The surface that this minibinder covered on its target, a DUF4476 domain-containing protein from a Gemmatimonadota bacterium, was a patch of short helical stretches and the loops between them. It combined exposed aromatic rings with acidic, basic and small polar side chains.

Target sequence: MLKIGVKLGWNFPAIRDDDLISYAEVCSSDRDRNEMMEVVAPHFEGGFTQWSATRLLWAFTFDSGRLDAVELFQEELQELSEQDRRYILREFSQGSSREKAEELLLR

Starting binder, 93 residues: SPRIEKELKEGIAQAFAVNGLDVDEDSELFQIAADQIKNNDDEDEFVEVLSTAMSGLSEELVDDIINELMKVAGDYRKKAKIDAYKKAAAANN

The two are predicted to dock like this:
Amino acid sequence: MLKIGVKLGWNFPAIRDDDLISYAEVCSSDRDRNEMMEVVAPHFEGGFTQWSATRLLWAFTFDSGRLDAVELFQEELQELSEQDRRYILREFSQGSSREKAEELLLR
Amino acid sequence: SPRIEKELKEGIAQAFAVNGLDVDEDSELFQIAADQIKNNDDEDEFVEVLSTAMSGLSEELVDDIINELMKVAGDYRKKAKIDAYKKAAAANN
Repeated sequence: MLKIGVKLGWNFPAIRDDDLISYAEVCSSDRDRNEMMEVVAPHFEGGFTQWSATRLLWAFTFDSGRLDAVELFQEELQELSEQDRRYILREFSQGSSREKAEELLLR
Repeated sequence: SPRIEKELKEGIAQAFAVNGLDVDEDSELFQIAADQIKNNDDEDEFVEVLSTAMSGLSEELVDDIINELMKVAGDYRKKAKIDAYKKAAAANN
């Protein structure tokens, strides 16, 4: 239903950060979450706050899924301040996952 | 939190039980599941470790159990993050 409505495209309301979180939360796996995010990303408007970015990352079970989400929304997340980007990186475990997220968000 | 840890143990036991397995909390398999839920941040590695630990079971049954354990992991990790956030907020008051 959502996928079909988004593809038809006309007069569909903009998808905001709270909508992304809701869509991620109704999925039962990170694979499904990443697939959902890929479908809705072209319609996402308005960007993130530090809090909504944090909540989106909380919806994922694994850092592997979080990394895919960060990569998908990299441009929008880069619009946050450097301090906010460093703050949301705390959602990643130390080690390779966090290093990869830092490369995406801190260059 | 003791409550979140109790719920984790109950969730793991239930994930096995709905698939017909009675797995004791002290068993190696239960401890592997708990460790993966708490500590493994990579979904593919999570699946690999658990599949290996259950290599004596059919692939269909293993897949069903792992899917249930992923739901337990999601619930546990979200509760743990929310609890840590609440404790940090309370400490600032």

All structures and binding changes here came from computer predictions, and none was measured.

At the start, the binder's loop residue Asp41 lay along target Asp63 and Ser64. Glu43 and Phe46, on binder helix 3, met target Phe62, while helix 4 ran past target Thr61 and Trp58. Each new design was built on the best one so far, called the working design, and compared with it.

## Design 1: A73S

The A73S variant showed far poorer predicted binding. Binder Ala73, on helix 4, had only grazed target Thr61, yet with serine there the model could not place the binder reliably. Serine adds a hydroxyl that needs a partner and suits a helix less well than alanine. Either could have mattered, but so light a contact did not explain so large a loss. The swap was dropped.

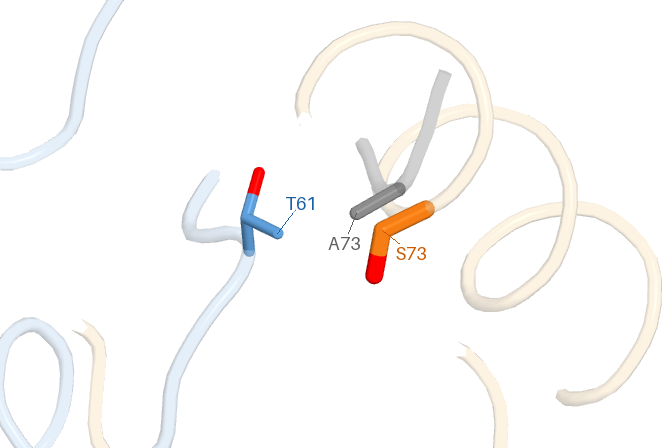
A73S beside target Thr61, with the old side chain in gray, the new one in orange and target residues in blue. These views use one predicted model apiece and draw its polar contacts as dashes; the discussion ignores those that don't recur across predictions.

## Design 2: K6A

For K6A, the model expected binding to hold about level. Position 6, on binder helix 1, made no lasting contact with the target as either lysine or alanine, so the long, charged side chain was probably contributing little to the interface. The working design kept its lysine.

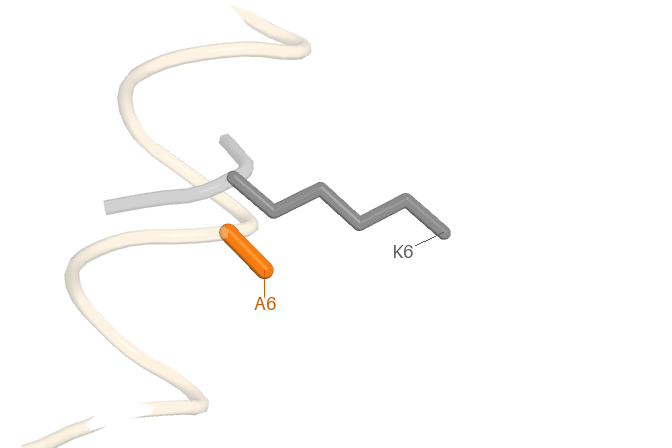
K6A, with no target residue near enough to be drawn.

## Design 3: E43R

E43R made predicted binding much weaker. Binder Glu43 had rested against target Phe62 and formed a backbone hydrogen bond with Ser64, while its negative charge sat near target Asp30. On paper, arginine could have turned that repulsion into a salt bridge, but no trustworthy complex emerged. Its bulk, or the nearby positive charge of target Arg31, may have outweighed any attraction. Glu43 stayed.

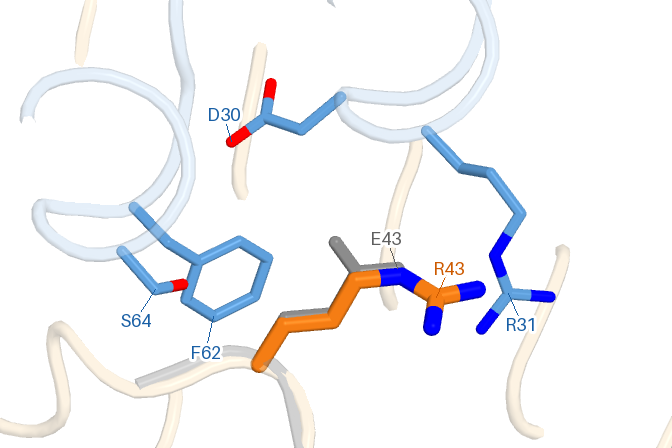
E43R laid onto the earlier design's pose, with target Asp30, Arg31, Phe62 and Ser64.

## Design 4: N40H and E43A

Together, N40H and E43A likely disfavored complex formation, and heavily so in the model. Binder Asn40, in the loop, had brushed target Phe62, and histidine put a larger ring there. Alanine at 43 removed both the acid and most of the side chain that had lain against Phe62. The binder no longer had a dependable placement, though the loss could not be pinned on either swap alone. Neither was kept.

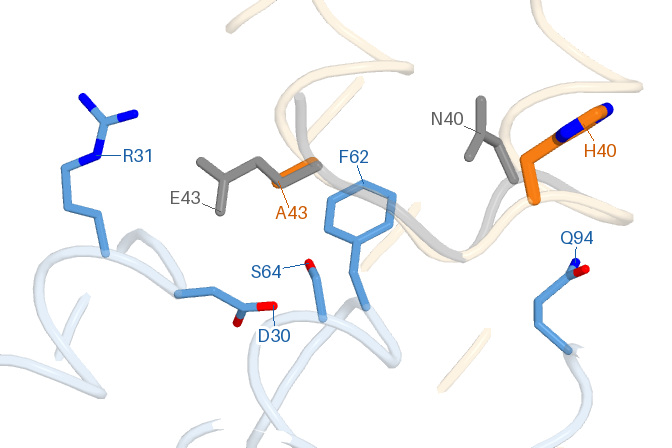
E43A and N40H, with target Asp30, Arg31, Phe62, Ser64 and Gln94.

## Design 5: E43M

E43M left the design a much weaker predicted binder. Methionine is about as long as glutamate and might have suited target Phe62 while removing the charge near Asp30, yet the model again found no convincing arrangement. Taken with the arginine and alanine results, this suggested that binder position 43 needed the polar, acidic end of glutamate as well as its reach. The starting sequence remained the working design.

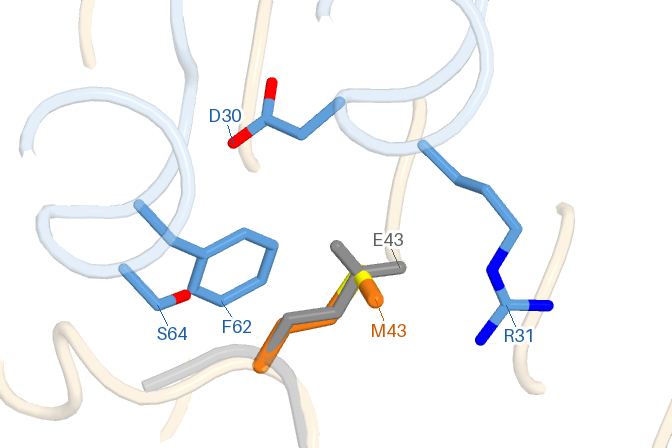
E43M superimposed on the earlier design's pose, with target Asp30, Arg31, Phe62 and Ser64.

## Design 6: D41E and A73L

The variant with D41E and A73L showed far poorer binding in the prediction. Binder Asp41 had paired its backbone with those of target Asp63 and Ser64 and hydrogen bonded to Ser93, despite sharing a negative charge with Asp63. Glutamate kept that charge on a longer arm, while leucine added bulk where binder Ala73 had skimmed target Thr61. The complex became too uncertain to read, and either swap could have been responsible. Both were discarded.

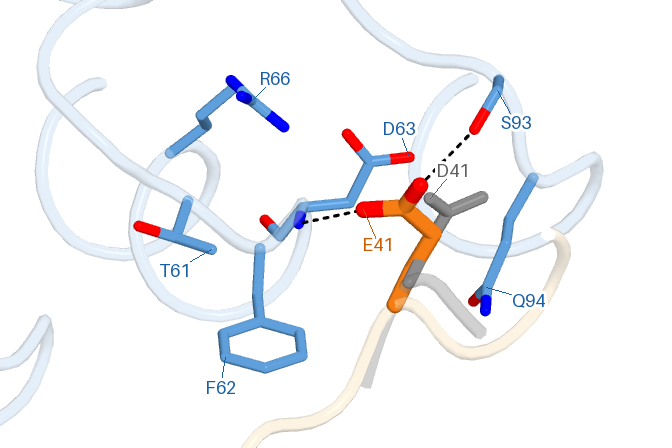
D41E among target Thr61, Phe62, Asp63, Arg66, Ser93 and Gln94.

## Design 7: A73N and K78R

For A73N with K78R, the model expected binding to fall sharply. Binder Lys78, on helix 4, had formed a salt bridge with target Glu25. Arginine could in principle do the same, but there was no reliable complex in which to check. The effects could not be separated, although every replacement of binder Ala73 had now come with a large loss, hinting that a small, helix-friendly residue suited the spot by target Thr61. Neither swap went forward.

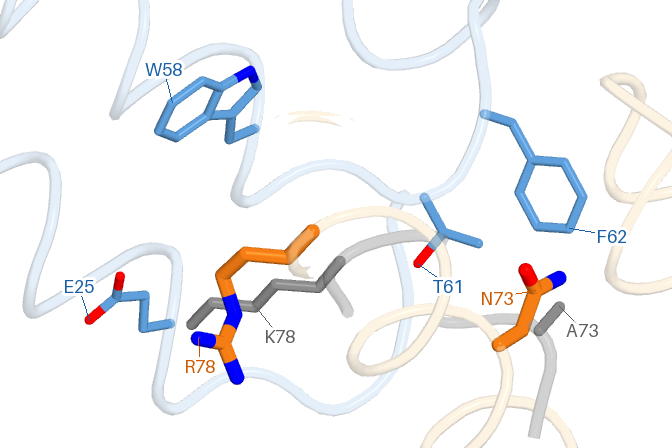
K78R and A73N, with target Glu25, Trp58, Thr61 and Phe62.

## Design 8: F46I

F46I made modelled binding weaker. Isoleucine still touched target Phe62, and binder Met70 and Ala73 now leaned on that ring too. However, binder Arg77 lost its hydrogen bond to the target Thr61 backbone, Lys78 lost its salt bridge to Glu25, and Tyr85 came away from target Trp51. Trading a flat ring for a smaller, branched side chain apparently changed how helix 4 sat. Phe46 was retained.

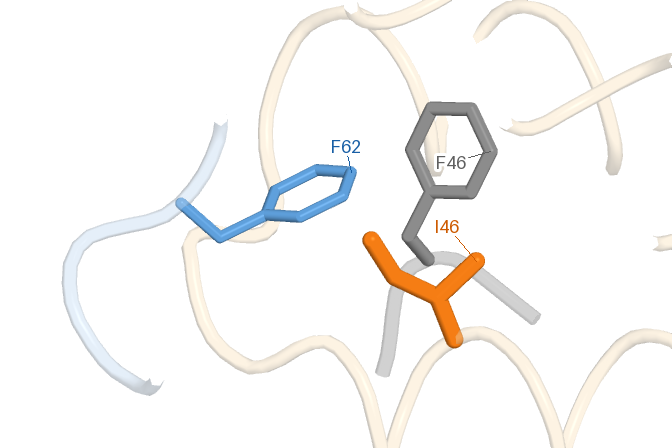
F46I next to target Phe62.

## Design 9: K81R

K81R likely disfavored complex formation, according to the model. Binder Lys81, on helix 4, had lain against target Trp58 and formed a salt bridge with Glu91, close to the positive charge of target Arg66. Arginine kept all of this, adding a salt bridge to Asp63 and a hydrogen bond to the Glu91 backbone. The contacts therefore did not explain the decline, though the broader charged group may have been harder to accommodate near Arg66. Lys81 stayed.

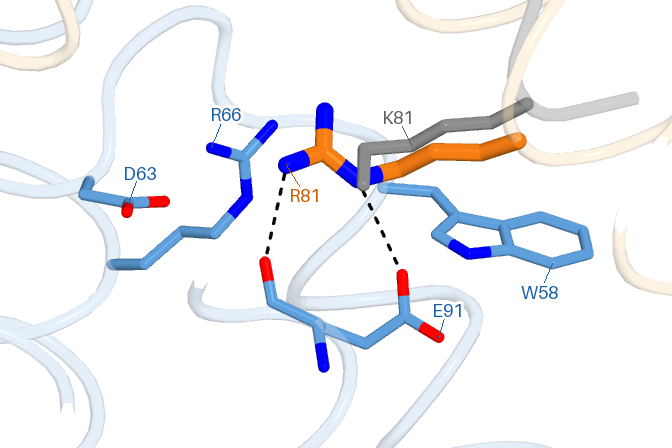
K81R with target Trp58, Asp63, Arg66 and Glu91.

## Design 10: D41Q

D41Q left the design a stronger predicted binder. Glutamine preserved the binder loop's backbone pairing with target Asp63 and Ser64 and still nestled against Asp63, now without a competing negative charge. The hydrogen bond to target Ser93 gave way to bonds with Arg66 and the Asp63 backbone. A neutral amide can both donate and accept hydrogen bonds, which probably suited this mixed-charge site better than an acid did. This became the working design.

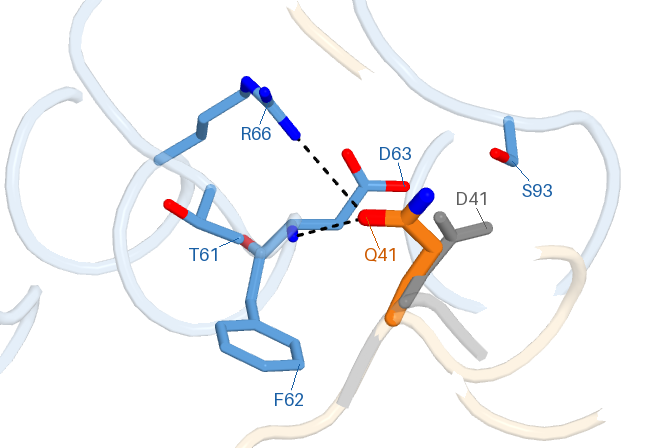
D41Q with target Thr61, Phe62, Asp63, Arg66 and Ser93.

## Design 11: R77K

The R77K variant showed better computed binding. Binder Arg77, on helix 4, had touched target Thr61 and Phe62 and hydrogen bonded to the Thr61 backbone, whereas lysine simply rested on Thr61. Elsewhere, binder Gln41 lost its bond to target Arg66, and Tyr85 left target Trp51.

In exchange, binder Glu43 settled against target Asp30 and hydrogen bonded to the backbone of Asp30 and Arg31. The slimmer lysine may have let the binder shift into that fit, which also offered a reason for the value of glutamate at 43. R77K joined D41Q in the working design.

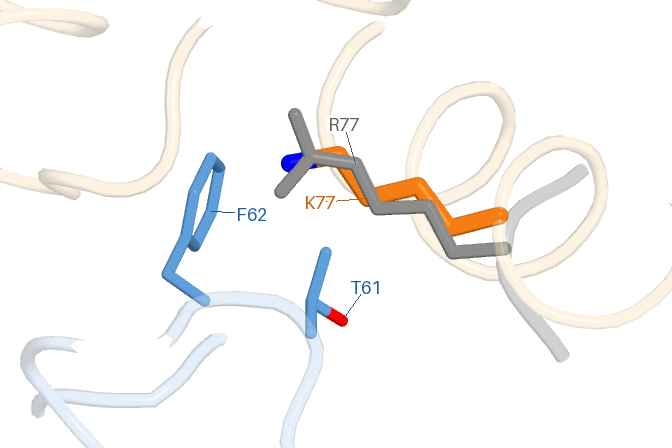
R77K beside target Thr61 and Phe62.

## Design 12: K86E

For K86E, the model expected binding to stay about the same. Neither lysine nor glutamate at this helix 4 position engaged the target consistently, which probably explained why the charge reversal mattered so little. A salt bridge between binder Asp44 and target Arg31 disappeared with no evident cost. The swap was not adopted.

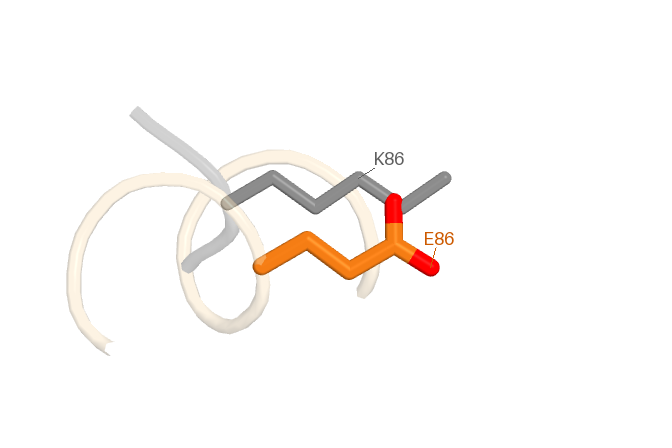
K86E, which had no target residue within drawing range.

## Design 13: E45D and K81R

E45D and K81R together made predicted binding weaker. Binder position 45, on helix 3, stayed clear of the target with either acid. Arg81 kept the lysine's contacts with target Trp58 and Glu91, remained near Arg66, and added a hydrogen bond to the Glu91 backbone. Binder Lys77 also gained one to the target Thr61 backbone. Extra bonds again failed to help. K81R was the likelier cause, having done poorly alone, but E45D could not be cleared. Both were dropped.

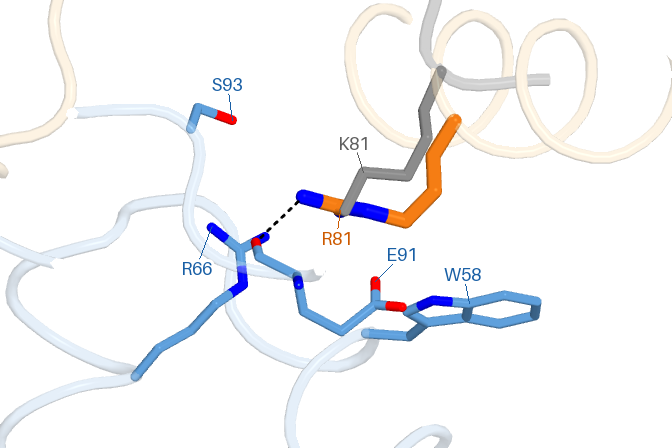
K81R with target Trp58, Arg66, Glu91 and Ser93.

## Design 14: Q41D and K77H

Q41D with K77H likely disfavored complex formation, by a wide predicted margin. Aspartate kept the loop's backbone pairing but brought back the negative charge beside target Asp63. It also lacked the contact with Gln94 and the hydrogen bonds to Ser93 and the Asp63 backbone that binder Gln41 made in the working design. Histidine, shorter and stiffer than lysine, scarcely reached target Thr61. Undoing D41Q probably accounted for some of the loss, while the histidine's share was unknown. Gln41 and Lys77 stayed.

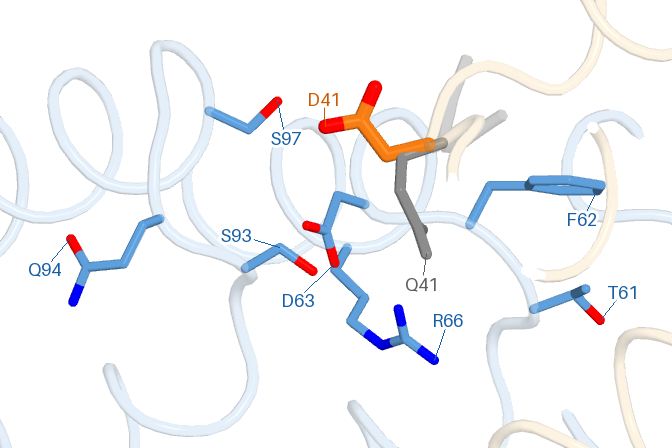
Q41D with target Thr61, Phe62, Asp63, Arg66, Ser93, Gln94 and Ser97.

## Design 15: F46I

F46I, this time alongside Gln41 and Lys77, left the design a much weaker predicted binder. Isoleucine again touched target Phe62, as did binder Lys77, but binder Glu43 lost its hydrogen bond to the target Asp30 backbone. As before, the contact at 46 survived while bonding elsewhere suffered, suggesting that the phenylalanine ring helped position the binder as a whole. The swap was rejected.

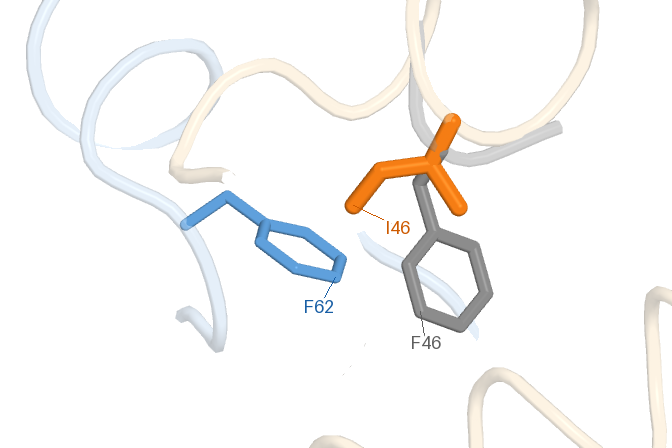
F46I against target Phe62.

## Design 16: K71H

The K71H variant showed essentially unchanged predicted binding. Binder Lys71, on helix 4, had no persistent partner on the target, while histidine reached target Ser28. Touching a small polar loop residue at the rim apparently added little, and the working design stayed as it was.

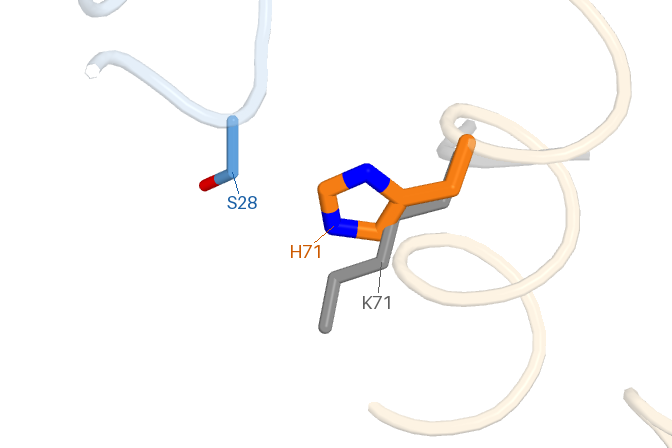
K71H near target Ser28.

## Design 17: K71P and I82L

For K71P with I82L, the model expected binding to rise. Proline at binder position 71 stayed off the target, as lysine had. Further along helix 4, leucine at 82 only skimmed target Trp58, where isoleucine had sat firmly, and binder Lys77 gained contact with target Phe62. Proline can bend a helix and leucine favors one more than isoleucine does, so helix 4 may have been reseated. The contacts gave no clear explanation, and neither swap could be credited alone. Both entered the working design.

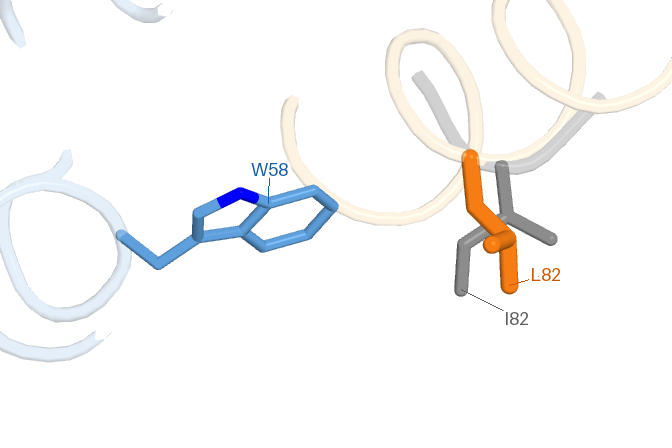
I82L beside target Trp58.

## Design 18: F46L

F46L made modelled binding far weaker. Leucine still met target Phe62, and binder Asp42 moved against target Ser64. But binder Gln41 lost touch with target Gln94, and Glu43 again lost its bond to the Asp30 backbone. With both leucine and isoleucine falling short, hydrophobicity alone seemed insufficient at 46, and the size and flat face of the ring probably mattered. Phe46 was kept.

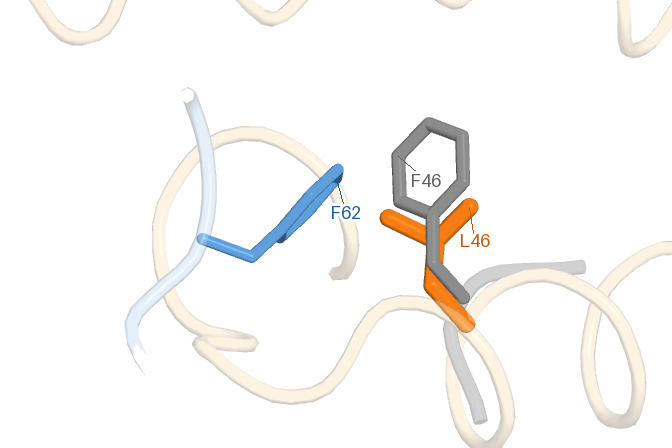
F46L next to target Phe62.

The best design overall was design 17, carrying D41Q, K71P, R77K and I82L. Its predicted binding was far better than that of the start, and the model was confident in its interface.

Final sequence: SPRIEKELKEGIAQAFAVNGLDVDEDSELFQIAADQIKNNQDEDEFVEVLSTAMSGLSEELVDDIINELMPVAGDYKKKAKLDAYKKAAAANN

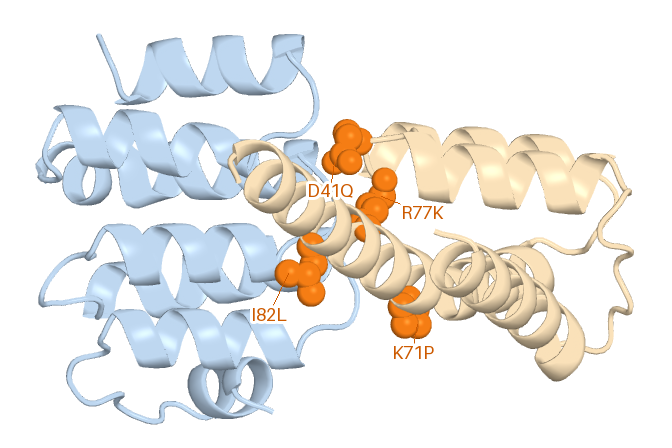
The final complex, with the target in pale blue, the binder in pale orange and the side chains that differ from the start as orange spheres.

For this target, the predictions favored a binder that surrounded Phe62, using an aromatic ring at binder position 46 supported by Glu43, Met70 and Lys77. They favored neutral glutamine at 41, in a loop paired with the backbone of target Asp63 and Ser64, and glutamate at 43, bonded to the backbone of target Asp30 and Arg31. On helix 4, lysine was preferred to arginine at both 77 and 81, and alanine did best at 73. Binder Lys78, Lys81 and Tyr85 covered target Trp58, with the latter two also bonding to Glu91.

The predictions argued against an acid at 41, replacing Glu43 or Ala73, and aliphatic substitutes for Phe46. Proline at 71 and leucine at 82 were favored as a pair, while the swaps at outlying positions 6 and 86 made little difference. Added salt bridges and hydrogen bonds were a poor guide by themselves, so a swap was best judged by how the whole modelled interface responded.